# Mutating a nanobody against a transglycosylase

Target transglycosylase: MKVTCKEGCNKEFTISRLKAKRLRDGIEKNYFTCPYCSKEYVSYYTDAAIRKEQKRLLNIEKKHEQTRKLELKEQYKRKYKMVFADIVKASDDLKARIESHANR

Starting nanobody, numbered sequentially: EVQLVESGGGLVQAGGSLRLSCAASGFTRSIYLMYWYRQAPGKEREWVAAINKIGIAVYADSVKGRFTISRDNSKNTVYLQMNSLKPEDTAVYYCNVSQDPYNPFPPPYWGQGTQVTVSS

Predicted starting complex, target first:
Amino acid sequence: MKVTCKEGCNKEFTISRLKAKRLRDGIEKNYFTCPYCSKEYVSYYTDAAIRKEQKRLLNIEKKHEQTRKLELKEQYKRKYKMVFADIVKASDDLKARIESHANR
Amino acid sequence: EVQLVESGGGLVQAGGSLRLSCAASGFTRSIYLMYWYRQAPGKEREWVAAINKIGIAVYADSVKGRFTISRDNSKNTVYLQMNSLKPEDTAVYYCNVSQDPYNPFPPPYWGQGTQVTVSS
């Protein structure tokens, strides 16, 4: 995907995947850097609990896909929706906490 | 080259409807998740909806029952049917996609978006 380094050198570059860096307390930063000026662009943060729930989300999706019984399929579908929304909220809360401390 | 092109925005009266479209191009691998986000002036971008590869849709509480996300995998296109629109839905709407099945988070790249304005 083409991007412009708007917060740095204004040069265009292409990225294909995010980098991950382990921080304190089991936190991972998922980001990319401008190859010209090294400006970092953070996409999201996870911690160990969020990463466990991400694996759980994938497993629920697989079980839903493999299940033929409609009632069980609906149970996996509902579980998927709940876990997905919980991960989004947990990550938003984590990002707010980390970026609040960085401003201190 | 990967591109995200949103369309279908406009001006509509409260209670009205709009249908947004987003074409994703330049991908060489399967798209697992497709998303809609929105950003009102002076506010942070917020998640609206997501749909996975097999059609499971998830919504933010503020839009449940009013908005419907759908996708056409053959065209790598995601749609947002917005009904019962409120002035609070006024925002620039952005689509995004992810090729990572573990990850409900979109990459940090955004298209220009499409403006939705709901008048009272």
């Amino acid at each position: 995907m083409k991007v412009t380094c708007k917060e740095g050198c204004n040069k265009e570059f292409t990225i294909s995947r995010l980098k991950a860096k382990r921080l304190r307390d089991g936190i991972e930063k998922n980001y990319f850097t401008c190859p010209y000026c090294s400006k970092e662009y953070v996409s999201y943060y996870t911690d160990a609990a969020i990463r466990k729930e991400q694996k759980r989300l994938l497993n629920i999706e697989k079980k839903h896909e493999q299940t033929r019984k409609l009632e069980l399929k609906e149970q996996y579908k509902r579980k998927y929706k709940m876990v997905f929304a919980d991960i989004v909220k947990a990550s938003d809360d984590l990002k707010a906490r980390i970026e609040s401390h960085a401003n201190r | 080259e990967v591109q995200l092109v949103e369309s279908g925005g406009g001006l509509v009266q409260a209670g009205g409807s709009l249908r947004l479209s987003c074409a994703a191009s330049g991908f060489t691998r399967s798209i697992y998740l497709m998303y809609w986000y929105r950003q009102a002036p002076g506010k942070e971008r917020e998640w609206v909806a997501a749909i996975n590869k097999i059609g499971i849709a998830v919504y933010a509480d503020s839009v449940k029952g009013r908005f419907t996300i759908s996708r056409d995998n053959s065209k790598n296109t995601v749609y947002l049917q917005m009904n019962s629109l409120k002035p609070e839905d006024t925002a620039v709407y952005y689509c995004n996609v992810s090729q990572d099945p573990y990850n409900p988070f979109p990459p940090p790249y955004w298209g220009q978006g499409t403006q939705v304005t709901v008048s009272s």

None of these binders has been made or tested, so all structures and binding effects are predictions.

## P108→L and Y109→F

The mutant shows no predicted change in affinity compared with the starting design, which remains the current lead. In CDR3, L108 gives up proline's contacts with target L18 and F32 and meets S43 instead. F109 keeps target M1 and adds I15, so losses and gains may cancel.

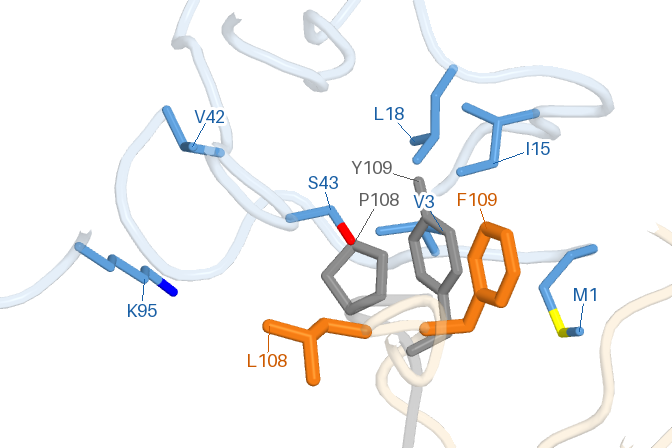
P108→L and Y109→F near target M1, I15, L18 and S43, with old side chains gray, new ones orange and target residues blue. In every panel, a dashed line is a polar contact in that particular model; only those that persist from model to model count as bonds in the text.

## P108→R and Y109→F

This mutant probably binds about as well as the current lead, which stays. R108 also leaves target L18 and F32, and makes a backbone hydrogen bond with S43. F109 reaches target M1, I15 and F32, perhaps compensating, while binder P104 loses target I87.

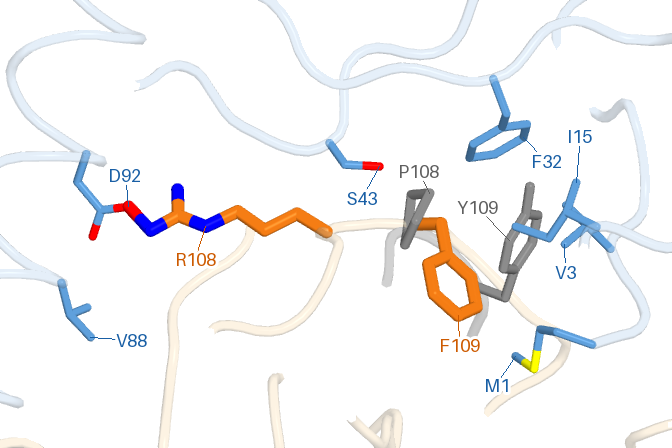
P108→R and Y109→F near target M1, I15, F32 and S43.

## L33→V and N52→E

Predicted binding strongly favors the current lead. L33 in CDR1 rests against target F84, and N52 in CDR2 against Y80. The mutant cannot be placed reliably, but shortening one side chain and charging the other could both disturb the fit to this aromatic patch.

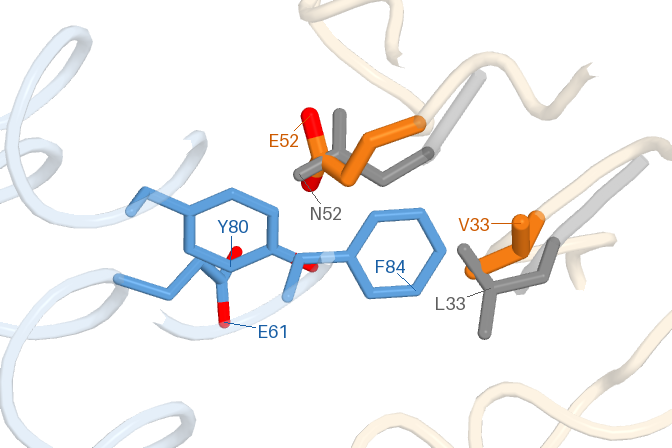
L33→V and N52→E near target E61, Y80 and F84.

## Y35→I and V58→L

The computed outcome is weaker binding, and the pair is dropped. In CDR1, Y35 grazes target F84, whereas isoleucine finds no lasting partner. In CDR2, L58 keeps valine's contacts with target K81 and F84 but loses Y80. Either lost contact could matter.

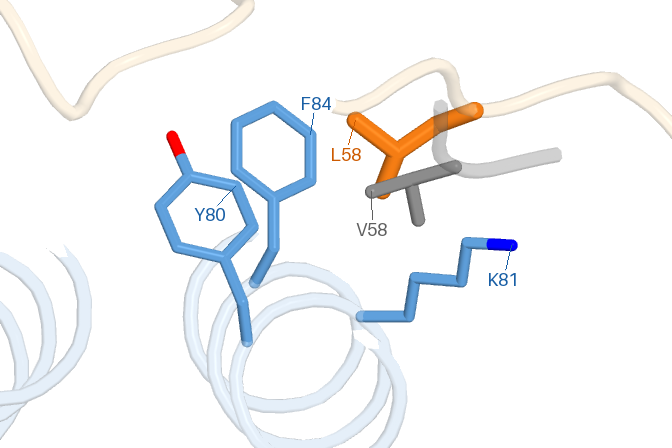
V58→L near target Y80, K81 and F84.

## I56→S and Y109→R

With these mutations, the binder is expected to bind far less tightly, so neither is kept. I56 in CDR2 nestles among target H64, K77, Y80 and K81, and Y109 touches M1. No dependable pose emerges, but a small polar serine seems a poor substitute against those rings and lysine carbon chains. Arginine may also contribute.

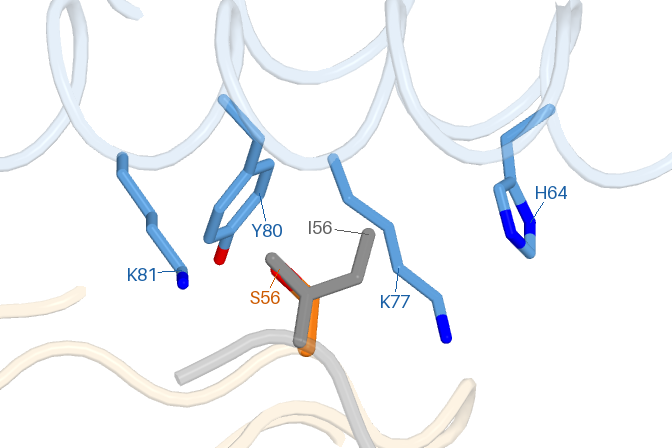
I56→S near target H64, K77, Y80 and K81.

## N52→Y and P104→M

This pair appears to impair modelled binding severely and is discarded. N52 lies against target Y80, while P104 in CDR3 fits among Q54, F84 and I87. The mutant's placement is uncertain. Larger side chains may crowd both sites, and removing proline may loosen the loop.

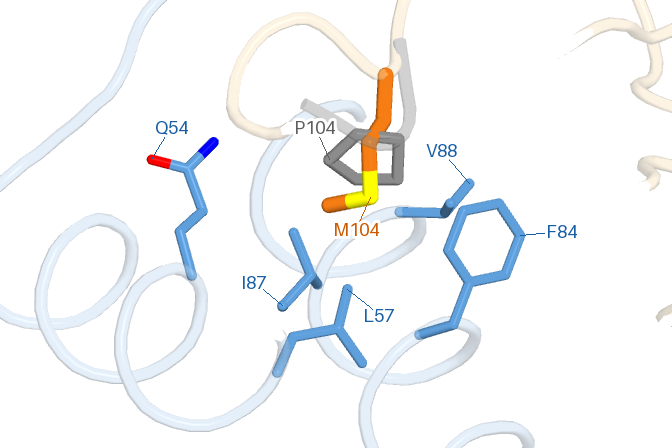
P104→M near target Q54, F84 and I87.

## I54→V and A57→P

The mutant shows a predicted gain in affinity and becomes the current lead. In CDR2, V54 keeps isoleucine's contact with target E65 but loses H64. P57 brushes target K77 as well as the K81 that alanine grazed. These contacts hardly explain the gain, though proline may steady the loop.

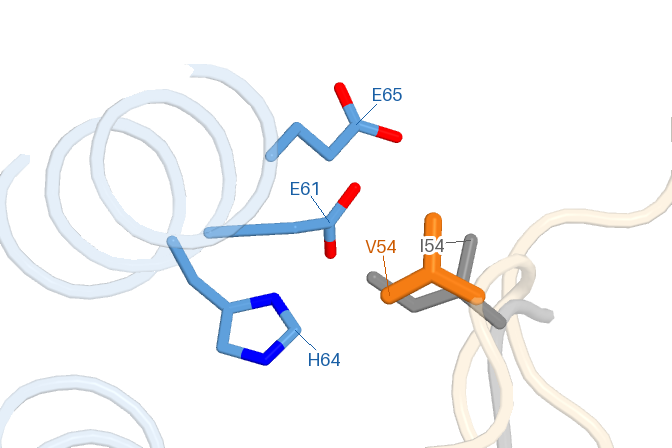
I54→V near target E61, H64 and E65.

## Y102→E and F105→D

This mutant probably binds much worse, and the current lead stands. In CDR3, Y102 lies against target K55 and L58 and makes a backbone hydrogen bond with Q54, while F105 sits among Y44, I87 and S91. There is no trustworthy new pose, but burying aspartate in phenylalanine's largely nonpolar site would likely be costly.

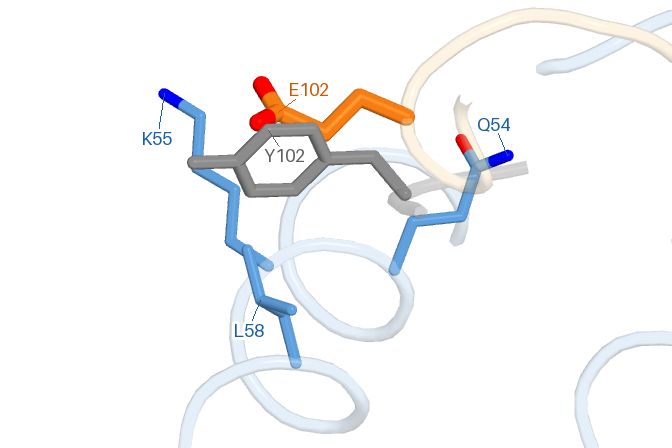
Y102→E near target Q54, K55 and L58, with the mutant laid onto the earlier design's pose.

## L33→A and N103→F

In predicted binding, the advantage goes to the current lead. A33 no longer holds target F84, and F103 in CDR3 cannot make asparagine's hydrogen bond to target Y44. Binder Y32 gains a hydrogen bond to target E61, apparently too little to compensate.

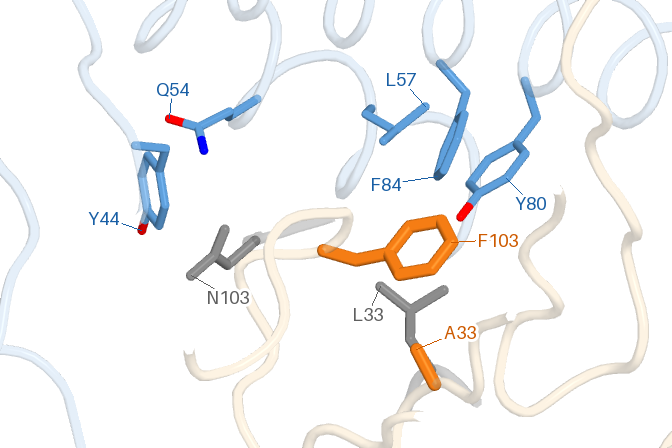
L33→A and N103→F near target Y44, Y80 and F84.

## Y32→H and L33→F

The computed outcome is an improvement, making this the current lead. In CDR1, H32 hydrogen-bonds to target E61, where tyrosine had no stable partner. F33 retains leucine's contact with target F84, now ring against ring. Either could help, even though framework E44 now sits near the like-charged target E99.

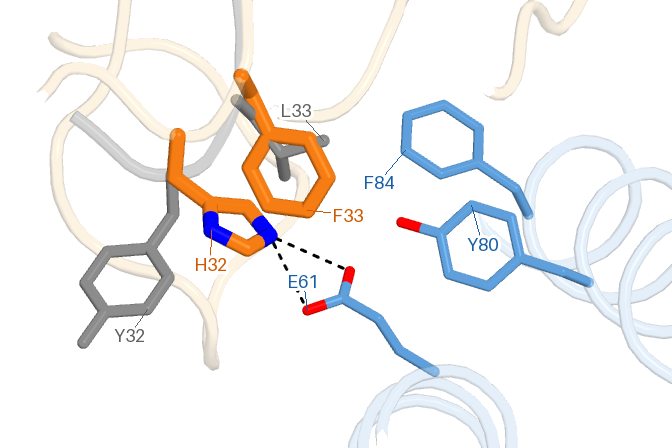
Y32→H and L33→F near target E61, Y80 and F84.

## K53→S and G55→L

With this pair, the binder is expected to bind about as tightly, so the current lead stays. Neither original CDR2 residue holds the target consistently. S53 only skims target E61 and L55 finds no partner, suggesting that both positions are peripheral.

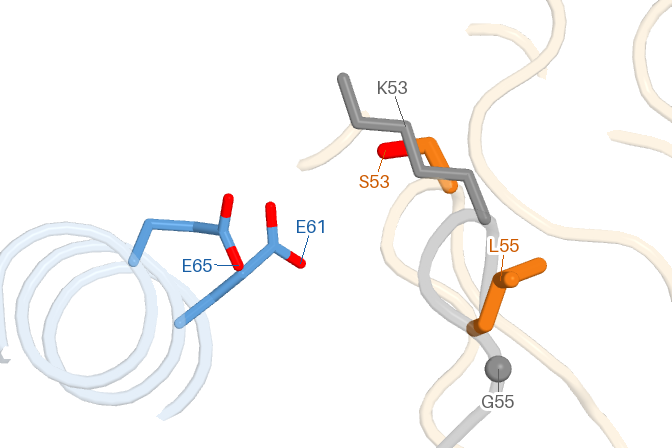
K53→S and G55→L near target E61 and E65.

## P108→E and Y109→F

These mutations appear to weaken modelled binding and are set aside. E108 trades proline's contacts with target I15, L18 and F32 for a glancing touch on S43, while F109 adds I15 to M1. Framework W47 also loses target A85. Since F109 was tolerated alongside leucine or arginine, glutamate is the likelier cause, although those mutants had a different parent.

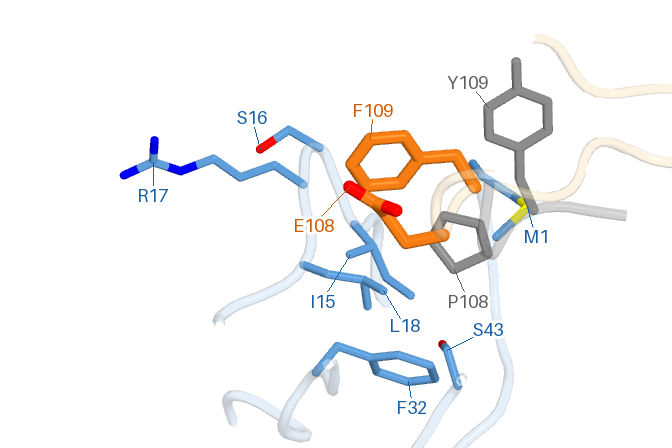
P108→E and Y109→F near target M1, I15, L18, F32 and S43.

## Y35→E and A50→T

The mutant shows a predicted loss of affinity and is not kept. E35 still grazes target F84, and T50 in CDR2 still rests against it, but both bring more polarity to a hydrophobic ring. That may be the cost, along with binder W47 losing target A85 and binder P57 losing K81, despite added CDR3 contacts.

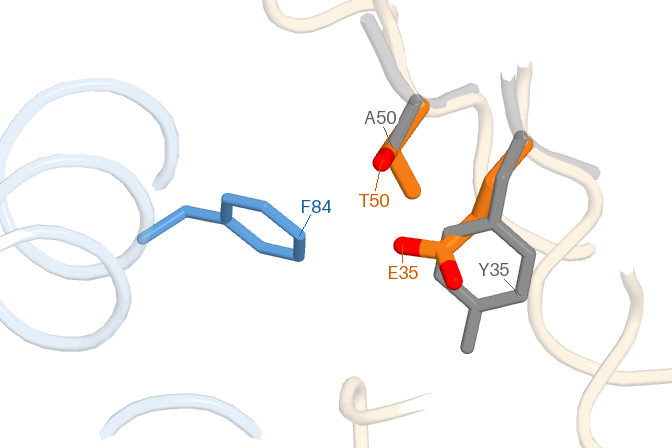
Y35→E and A50→T near target F84.

## A50→P and P104→E

This mutant probably binds far worse, leaving the current lead in place. P50 keeps target F84, while E104 keeps L57 and F84 and turns proline's contact with Q54 into a hydrogen bond. These contacts alone do not explain the drop. A charge beside nonpolar residues, or backbone changes from the two proline swaps, might.

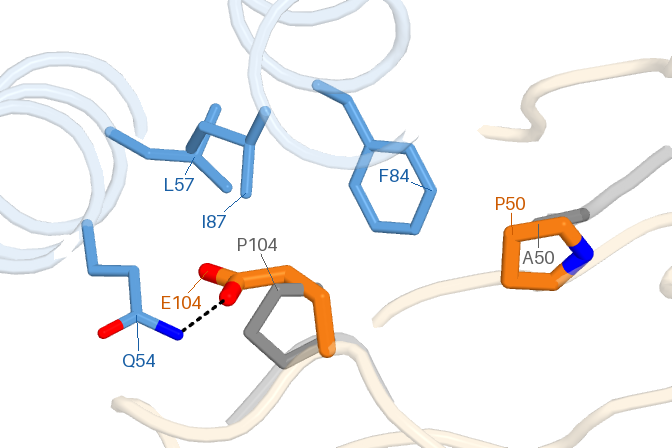
A50→P and P104→E near target Q54, L57, F84 and I87.

## N52→Q and I56→R

The current lead wins by a wide margin in predicted binding. Its N52 hydrogen-bonds to target E61 and touches Y80, and its I56 lies among H64, K77, Y80 and K81. The mutant has no reliable pose. Glutamine may be too long, and arginine would put positive charge beside the target's lysines.

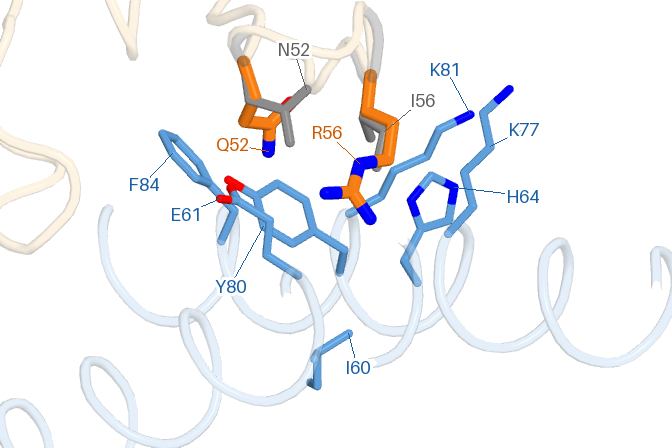
N52→Q and I56→R near target E61, H64, K77, Y80 and K81, with the mutant laid onto the earlier design's pose.

## S98→N and Y102→G

The computed outcome is tighter binding, and this mutant becomes the current lead. In CDR3, position 98 makes no lasting contact before or after. G102 gives up tyrosine's contact with target L58 but restores the backbone hydrogen bond to Q54, and binder P101 takes over L58. Glycine may let the loop settle better, though N98's share is unknown.

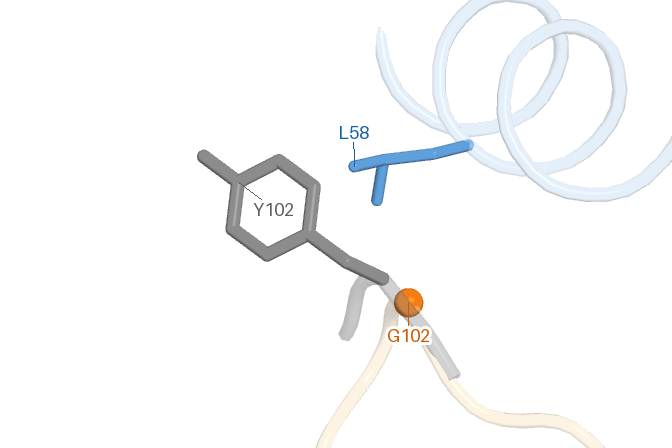
Y102→G near target L58.

## P104→R and F105→D

With these mutations, the binder is expected to bind much less tightly, and both are rejected. P104 touches target Q54, L57 and F84, and F105 touches Y44, T46, I87 and S91. Neither charged replacement holds the target, and binder G102 loses its hydrogen bond to Q54. The loop seems to lose its hydrophobic anchor.

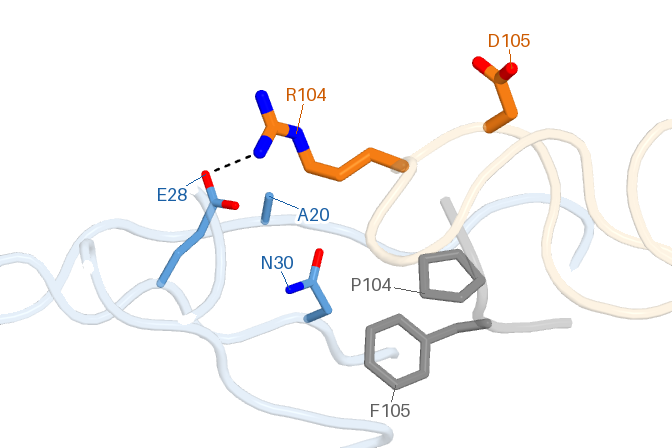
P104→R and F105→D near target A20, E28 and N30, with the old binder laid onto the new pose.

## The final design

The best design carries Y32→H, L33→F, I54→V, A57→P, S98→N and Y102→G. It is predicted to bind far better than the starting nanobody, with a confidently modelled interface.

Final sequence: EVQLVESGGGLVQAGGSLRLSCAASGFTRSIHFMYWYRQAPGKEREWVAAINKVGIPVYADSVKGRFTISRDNSKNTVYLQMNSLKPEDTAVYYCNVNQDPGNPFPPPYWGQGTQVTVSS

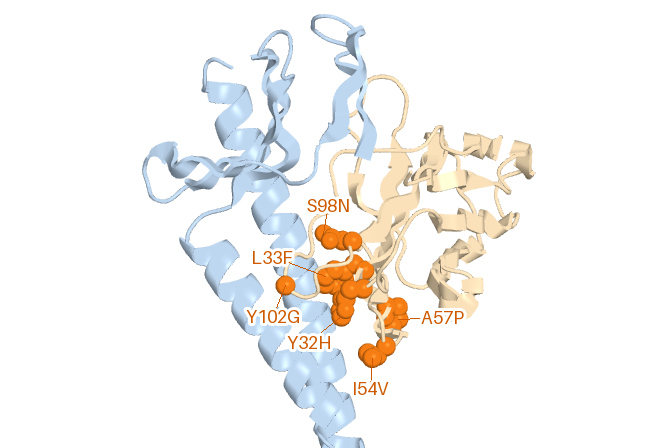
The final complex, with the target pale blue, the binder pale orange and side chains that differ from the start as orange spheres.

## What this target wants

The predictions favor a nonpolar cover for the target helix bearing Y80, K81 and F84. Binder F33, W47, A50, V58 and P104 surround F84, while I56 fits among target H64, K77, Y80 and K81. In CDR3, they favor an aromatic F105 against target Y44 and I87, with P108 beside target I15, L18 and F32.

Compact residues supply the favored hydrogen bonds: binder H32 to target E61, N52 to E61 and Y80, N103 to Y44, and the G102 backbone to Q54. Binder positions 53 and 55 look permissive, and 108 accepts leucine or arginine alongside F109.

The predictions discourage shrinking binder position 33, replacing Y35, A50, N52, I56 or P104, and placing acidic residues at 105 or 108. Because every mutant changes two residues, these preferences are inferred from pairs.